Client: The surface this binder covers is mostly a helix and the loop after it, near the C-terminus of a leucyl/phenylalanyl-tRNA--protein transferase from Spirochaetales. The binder has 78 residues in three helices.

The target: MENDVIDPGRILPFRSPVDEHGGIVGISDDISMQRLYSAYMQGVFPWFDEDDGEPVVWYCPPVRFCMDSRDFHVPKSLRRFLKKTPFTYTMDNDFAAVIDGCRRMGRKGQDGTWIGDKMVRAYCRFHELGFAHSVEAWHDGKLAGGFYGVLIGSVFCGESMFTVESGSSKSAFALFADAFFASGGKLIDSQVYTDNIARYGAKEIIRDEFLFMERACLAVPLFADIRQEFSRVCGGVRP

The starting binder: SMQEEVVAYIKKVNLEKAEKIAESDTVYNVLKELYEISKKQAELNKDNPIRYREYKAAKDFYEELIEKIEKIREERRQ

Folding the sequences together gives this model.
Amino acid sequence: MENDVIDPGRILPFRSPVDEHGGIVGISDDISMQRLYSAYMQGVFPWFDEDDGEPVVWYCPPVRFCMDSRDFHVPKSLRRFLKKTPFTYTMDNDFAAVIDGCRRMGRKGQDGTWIGDKMVRAYCRFHELGFAHSVEAWHDGKLAGGFYGVLIGSVFCGESMFTVESGSSKSAFALFADAFFASGGKLIDSQVYTDNIARYGAKEIIRDEFLFMERACLAVPLFADIRQEFSRVCGGVRP
Amino acid sequence: SMQEEVVAYIKKVNLEKAEKIAESDTVYNVLKELYEISKKQAELNKDNPIRYREYKAAKDFYEELIEKIEKIREERRQ
């Protein structure tokens, strides 16, 4: 019951980041929808290893890795790849398959080793509520790669990405970011450093700057339908 | 509405934090861009009362933040 309901006026609190070690601002037994929503409104995210028996741990790290609309660029080699991409791309086609792909490939050495059953259930529900989104890259009807994240206001928080076929998730992200920023998106957050976002112009900023900026970006919605923009951007490439 | 509740929350928190962040050019430039986007979208949606109200509220909020930051910066230069 509580996992199915979000009251936007009820922002559940977290501990002050200055009062904890390593950016930990909370611990809980579960990931309720109200708490997950409240976390993204405060620049907080869950990150724990369920397979190691950890409880749900909530973070707001002292340094954040992100890019605003002015930082973003697509590398020249990736633009060449996109002209002859073997992939087709969708948004929100199979969220469960994408997050499961991140989980499986994380266990094979990609990012996402922290994704367990609680994370999968919570983010699938968050997707059903319209906050979490997936982007898929397909090759001959098979899921070749993808990523998922949370979109609120003009902020996209990238959660995890996986690659089965080279270039799949990388090209999917480039197309998504083009559509996101063209729709009025302002900030893409990856929480911590990752090569997956660094290649597009992401940078480190201190927590206070990030939180102020992220909160400001939450106040304005996208001015265009991102699914329509994504379709338009993808229509300019062919397998 | 959900949008109105988001703006109210953010206004409360960001106005309280303005002095801590006043010297950040990164934040200032993002606010100016958000202001210009909101101003443009309010004008483009003047015939849609719901969308106009939303973008106008965002525009006014960013303008208030920018003015507060500029005032803090001016006071610190003296």

Consultant: Every structure and binding effect here is computed, with nothing measured. Each variant is compared with the template, meaning the best design so far.

Client: What does the swap p.Asn14Tyr do in the binder's first helix?

Consultant: It ranks far lower, so the starting design remains the template. Asn14 rests against the target's Phe212 and hydrogen-bonds to that residue's backbone and to Arg215. With tyrosine, the binder cannot be placed reliably. A long aromatic side chain probably cannot reproduce bonds made by a short amide so close to the target helix.

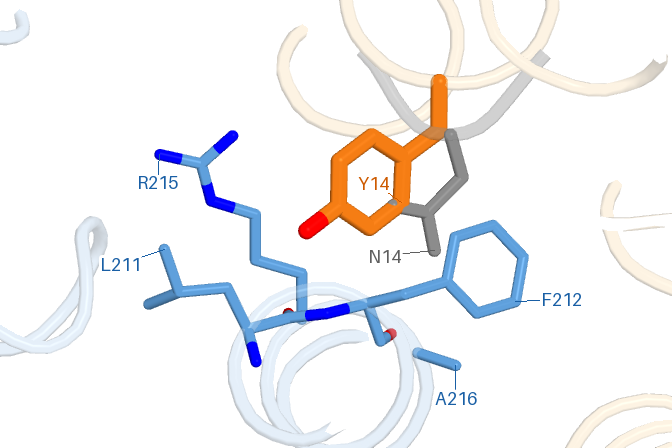
The p.Asn14Tyr swap, with the old side chain gray, the new one orange, and target residues including Phe212 and Arg215 blue. In every panel, a dashed line is a polar contact in that particular model; only those that persist from model to model count as bonds in the text.

Client: And p.Phe61Gln, in the third helix?

Consultant: That is predicted to diminish binding sharply. The binder's Phe61 covers the target's Ala219, whereas the glutamine variant has no dependable docking position. An alanine methyl group offers a polar amide nothing to bond with, which may be why the ring does better.

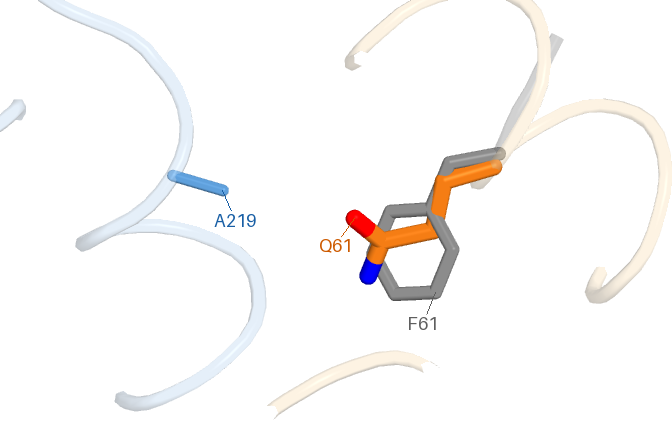
The p.Phe61Gln swap beside target Ala219.

Client: How does p.Leu34Asp fare in the second helix?

Consultant: It ranks much lower. Leu34 sits against the target's Lys186, Ala216 and Cys217, and where aspartate would sit is uncertain. Although the lysine offers an opposite charge, burying a carboxylate beside alanine and cysteine probably costs more than any pairing returns.

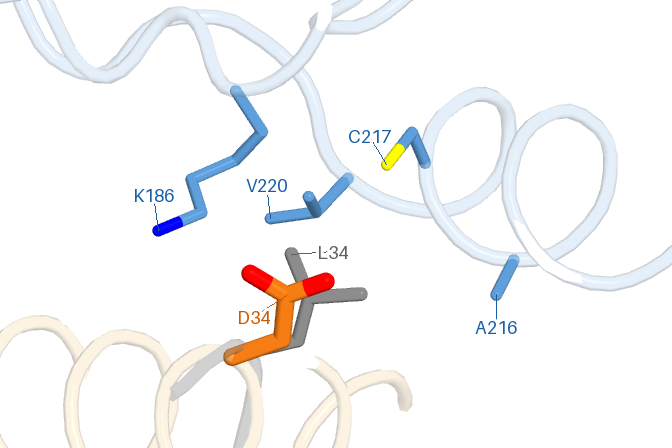
The p.Leu34Asp variant laid onto the template's pose, with target Lys186, Ala216 and Cys217.

Client: What about p.Asn29Tyr, in the same helix?

Consultant: This variant ranks lower, and the asparagine stays. Asn29 only grazes the target's Arg70, and the tyrosine version yields no trustworthy complex. So faint a contact does not explain the drop.

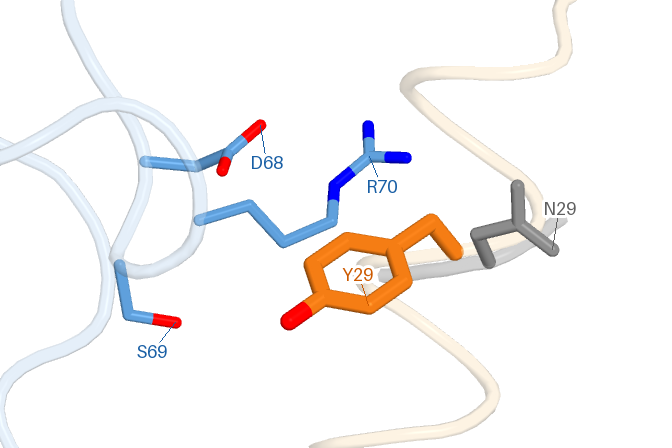
The p.Asn29Tyr swap near target Asp68, Ser69 and Arg70.

Client: What comes of p.Ile21Thr, late in the first helix?

Consultant: Predicted binding diminishes. Ile21 lies against the target's Asp208, Glu209 and Phe212; threonine's contacts cannot be assigned with confidence. Being smaller and more polar, it likely covers the phenylalanine ring less well.

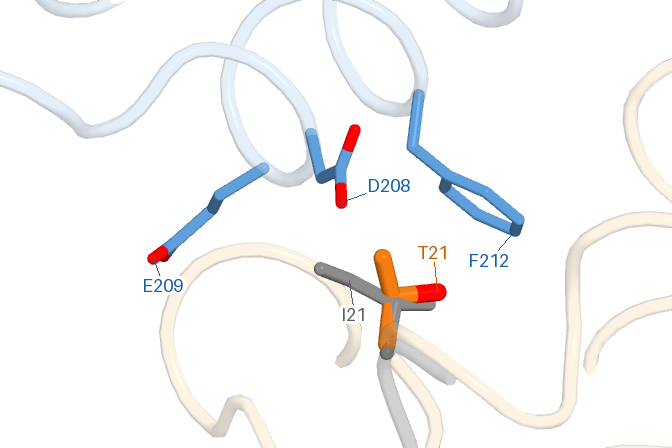
The p.Ile21Thr swap with target Asp208, Glu209 and Phe212.

Client: And p.Val30Leu, in the second helix?

Consultant: It ranks far higher and becomes the template. Val30 touches the target's Met213, while leucine reaches both Met213 and Cys217. The binder's Thr26 and Val27 also gain contact with Met213. The extra carbon seems to fill space over these sulfur-containing, largely nonpolar side chains, letting the helices fit more closely.

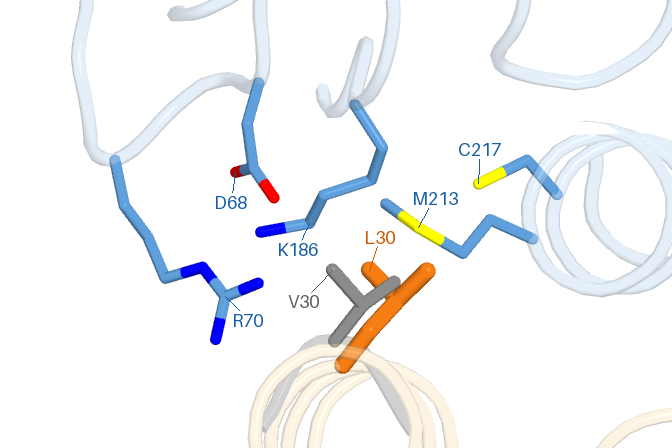
The p.Val30Leu swap among target residues including Met213 and Cys217.

Client: Next door, what does p.Leu31Phe do?

Consultant: The swap is predicted to diminish binding greatly, so Leu31 stays. That leucine meets the target's Phe212, and no clear bound arrangement emerges with phenylalanine. Two aromatic rings can pair well, but here the larger, stiffer side chain may lack room.

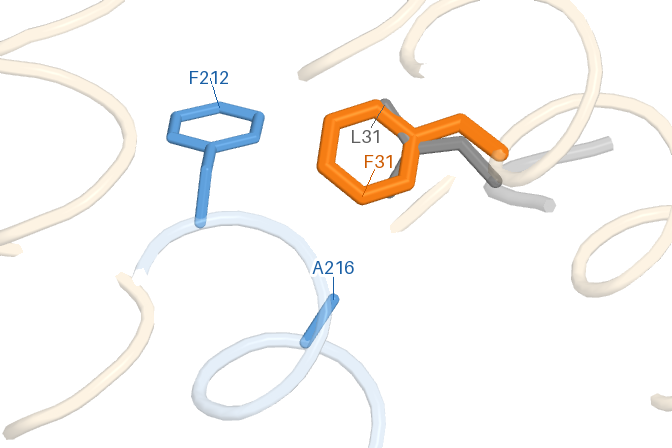
The p.Leu31Phe swap beside target Phe212 and Ala216.

Client: How about p.Val6Arg, early in the first helix?

Consultant: It is predicted to boost binding and is carried forward. Val6 contacts only the target's Met41. Arginine keeps that contact, extends to Ile152 and Leu218, and hydrogen-bonds to the Leu218 backbone. Both parts of it appear useful: the hydrocarbon stem can lie along nonpolar residues while the charged tip finds a backbone oxygen.

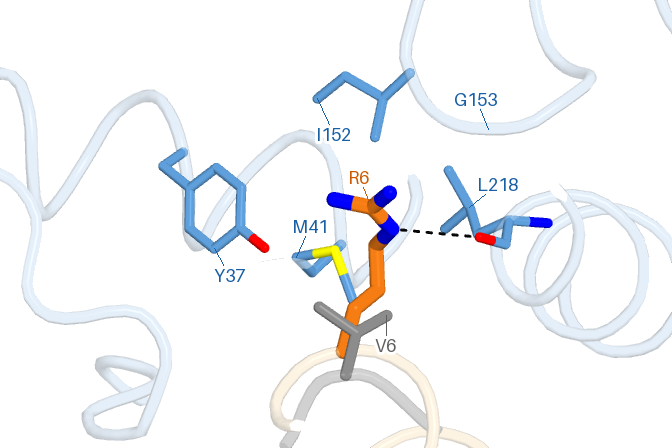
The p.Val6Arg swap with target Met41, Ile152 and Leu218.

Client: What happens with p.Tyr62Lys, in the third helix?

Consultant: The variant ranks far below the template. Tyr62 spreads over the target's Ala216, Ala219 and Val220 and hydrogen-bonds to the Ala216 backbone. Lysine leaves the binding mode unresolved. It can donate hydrogen bonds too, but it presumably misses the ring's broad coverage and brings a charge into a nonpolar patch.

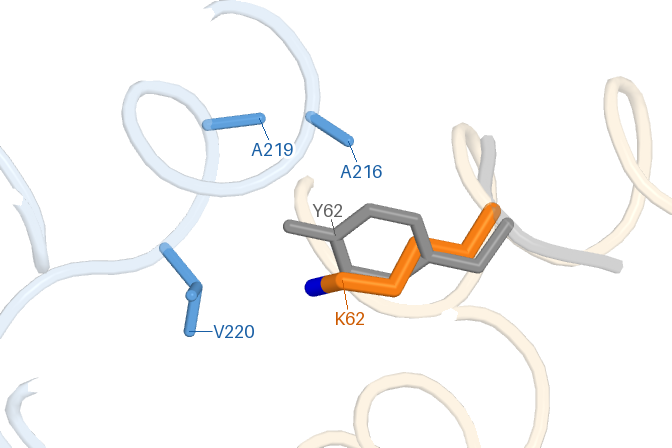
The p.Tyr62Lys variant overlaid on the template's pose, with target Ala216, Ala219 and Val220.

Client: Back at binder position 30, what about p.Leu30Glu?

Consultant: Glutamate ranks much lower, and leucine is kept. Leu30 lies on the target's Met213 and Cys217, while this variant has no reliable placement. Taken with valine, that suggests the site needs both reach and nonpolar character, so a long but charged side chain does not serve.

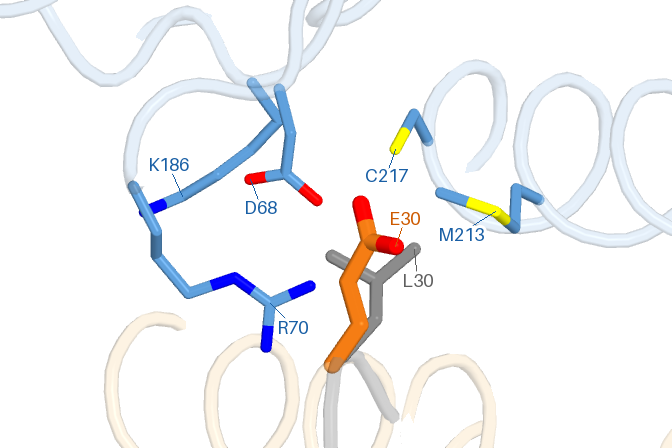
The p.Leu30Glu variant set onto the template's pose, near target Arg70, Lys186, Met213 and Cys217.

Client: And p.Leu34Ile, in the second helix?

Consultant: Predicted binding diminishes steeply. Leucine's contacts with the target's Lys186, Ala216 and Cys217 give way to an uncertain complex. Isoleucine has the same size and is also nonpolar, but branches nearer the backbone. Since both it and aspartate fare badly, this position probably depends on leucine's shape as well as its greasiness.

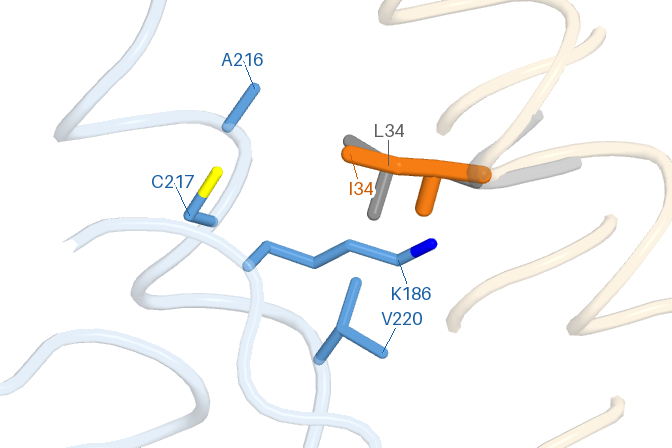
The p.Leu34Ile swap with target Lys186, Ala216, Cys217 and Val220.

Client: What does p.Ile10Leu do in the first helix?

Consultant: This one ranks higher and joins the template. Ile10 touches the target's Met41, Arg215, Leu218 and Ala219, and leucine keeps all but Met41. Elsewhere, binder Ala58 gains contact with target Val220 and binder Phe61 with target Ala216, while binder Glu5 stops resting on target Gly9. The gain may reflect a small reseating of the binder, or leucine's greater preference for helices.

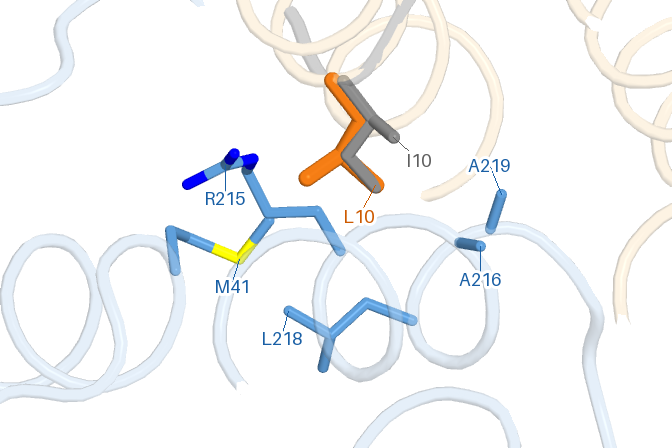
The p.Ile10Leu swap near target Met41, Arg215, Leu218 and Ala219.

Client: How does p.Phe61Trp compare, in the third helix?

Consultant: It ranks far lower, so phenylalanine remains. Both rings contact the target's Ala216 and Ala219, and the losses lie elsewhere. Binder Met2 leaves target Ile6, and binder Arg51 and Tyr55 lose their hydrogen bonds to the backbone of target Leu222. The bulkier ring may tilt the binder. Together with glutamine, it points to a need for a nonpolar side chain of limited size.

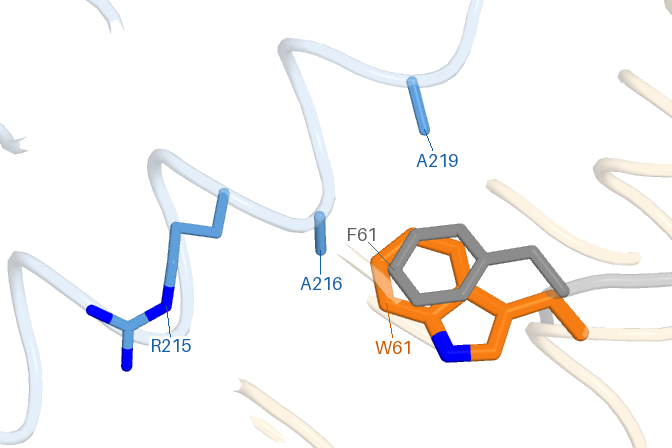
The p.Phe61Trp swap beside target Arg215, Ala216 and Ala219.

Client: And p.Tyr9Leu, in the first helix?

Consultant: That swap is predicted to diminish binding and is left out. Tyr9 spans the target's Ile11 and Met41, but leucine reaches only Ile11. Binder Met2 also loses target Ile6, and binder Leu34 loses target Cys217. The longer ring likely bridges a gap that leucine cannot.

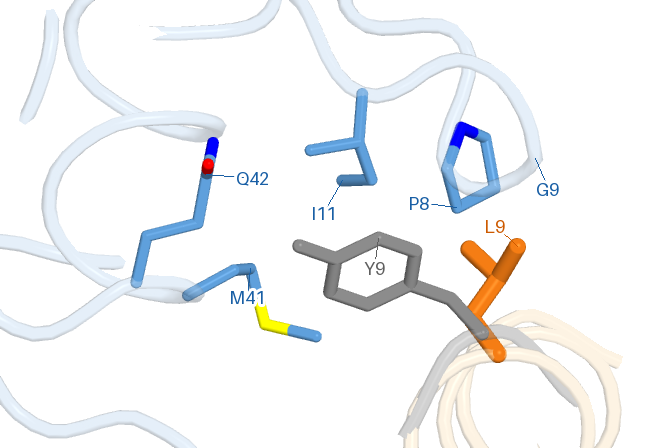
The p.Tyr9Leu swap among target residues including Ile11 and Met41.

Client: What about p.Tyr55Phe, in the third helix?

Consultant: Phenylalanine ranks higher, making this the template. Either ring lies against the target's Val220, Pro221 and Phe223, but tyrosine's hydrogen bond to the Leu222 backbone disappears. Binder Leu34 also loses target Cys217, and binder Tyr62 loses target Ala219. These contacts do not explain the gain; perhaps the hydroxyl's bond fails to repay the cost of taking it out of water.

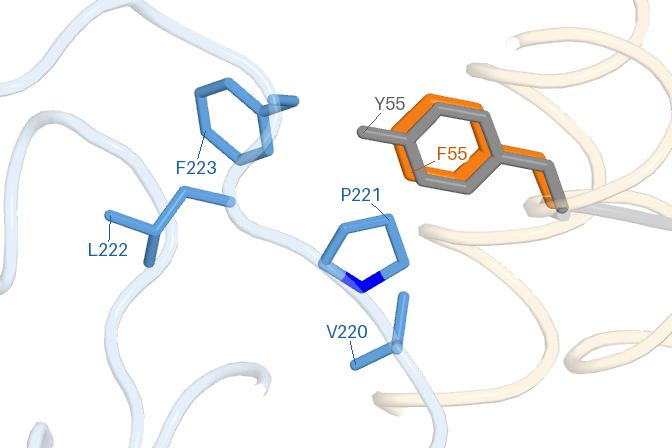
The p.Tyr55Phe swap with target Val220, Pro221, Leu222 and Phe223.

Client: Which design comes out best overall?

Consultant: The one combining p.Val6Arg, p.Ile10Leu, p.Val30Leu and p.Tyr55Phe. It ranks far higher than the start, and its interface is predicted with confidence.

Its sequence: SMQEERVAYLKKVNLEKAEKIAESDTVYNLLKELYEISKKQAELNKDNPIRYREFKAAKDFYEELIEKIEKIREERRQ

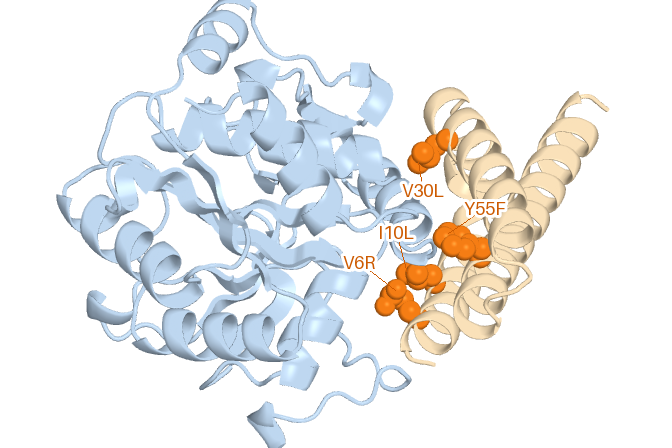
The whole final complex, with the target pale blue, the binder pale orange, and side chains that differ from the start as orange spheres.

Client: So what does this target want from a binder?

Consultant: The predictions favor closely fitted nonpolar side chains along the target's stretch from Phe212 to Phe223. On the binder, that means leucines at 10, 30, 31 and 34, isoleucine at 21, and phenylalanines at 55 and 61, with Tyr9 bridging the target's Ile11 and Met41 nearby. They also favor Arg6, Asn14 and Tyr62, which combine packing with hydrogen bonds to the target's backbone, although such a bond is dispensable at 55.

They disfavor charges at binder positions 30, 34 and 62, polar replacements at 21 and 61, a shorter side chain at 9, and added aromatic bulk at 14, 29, 31 and 61. Even branching matters, with leucine ranking above isoleucine at both 10 and 34.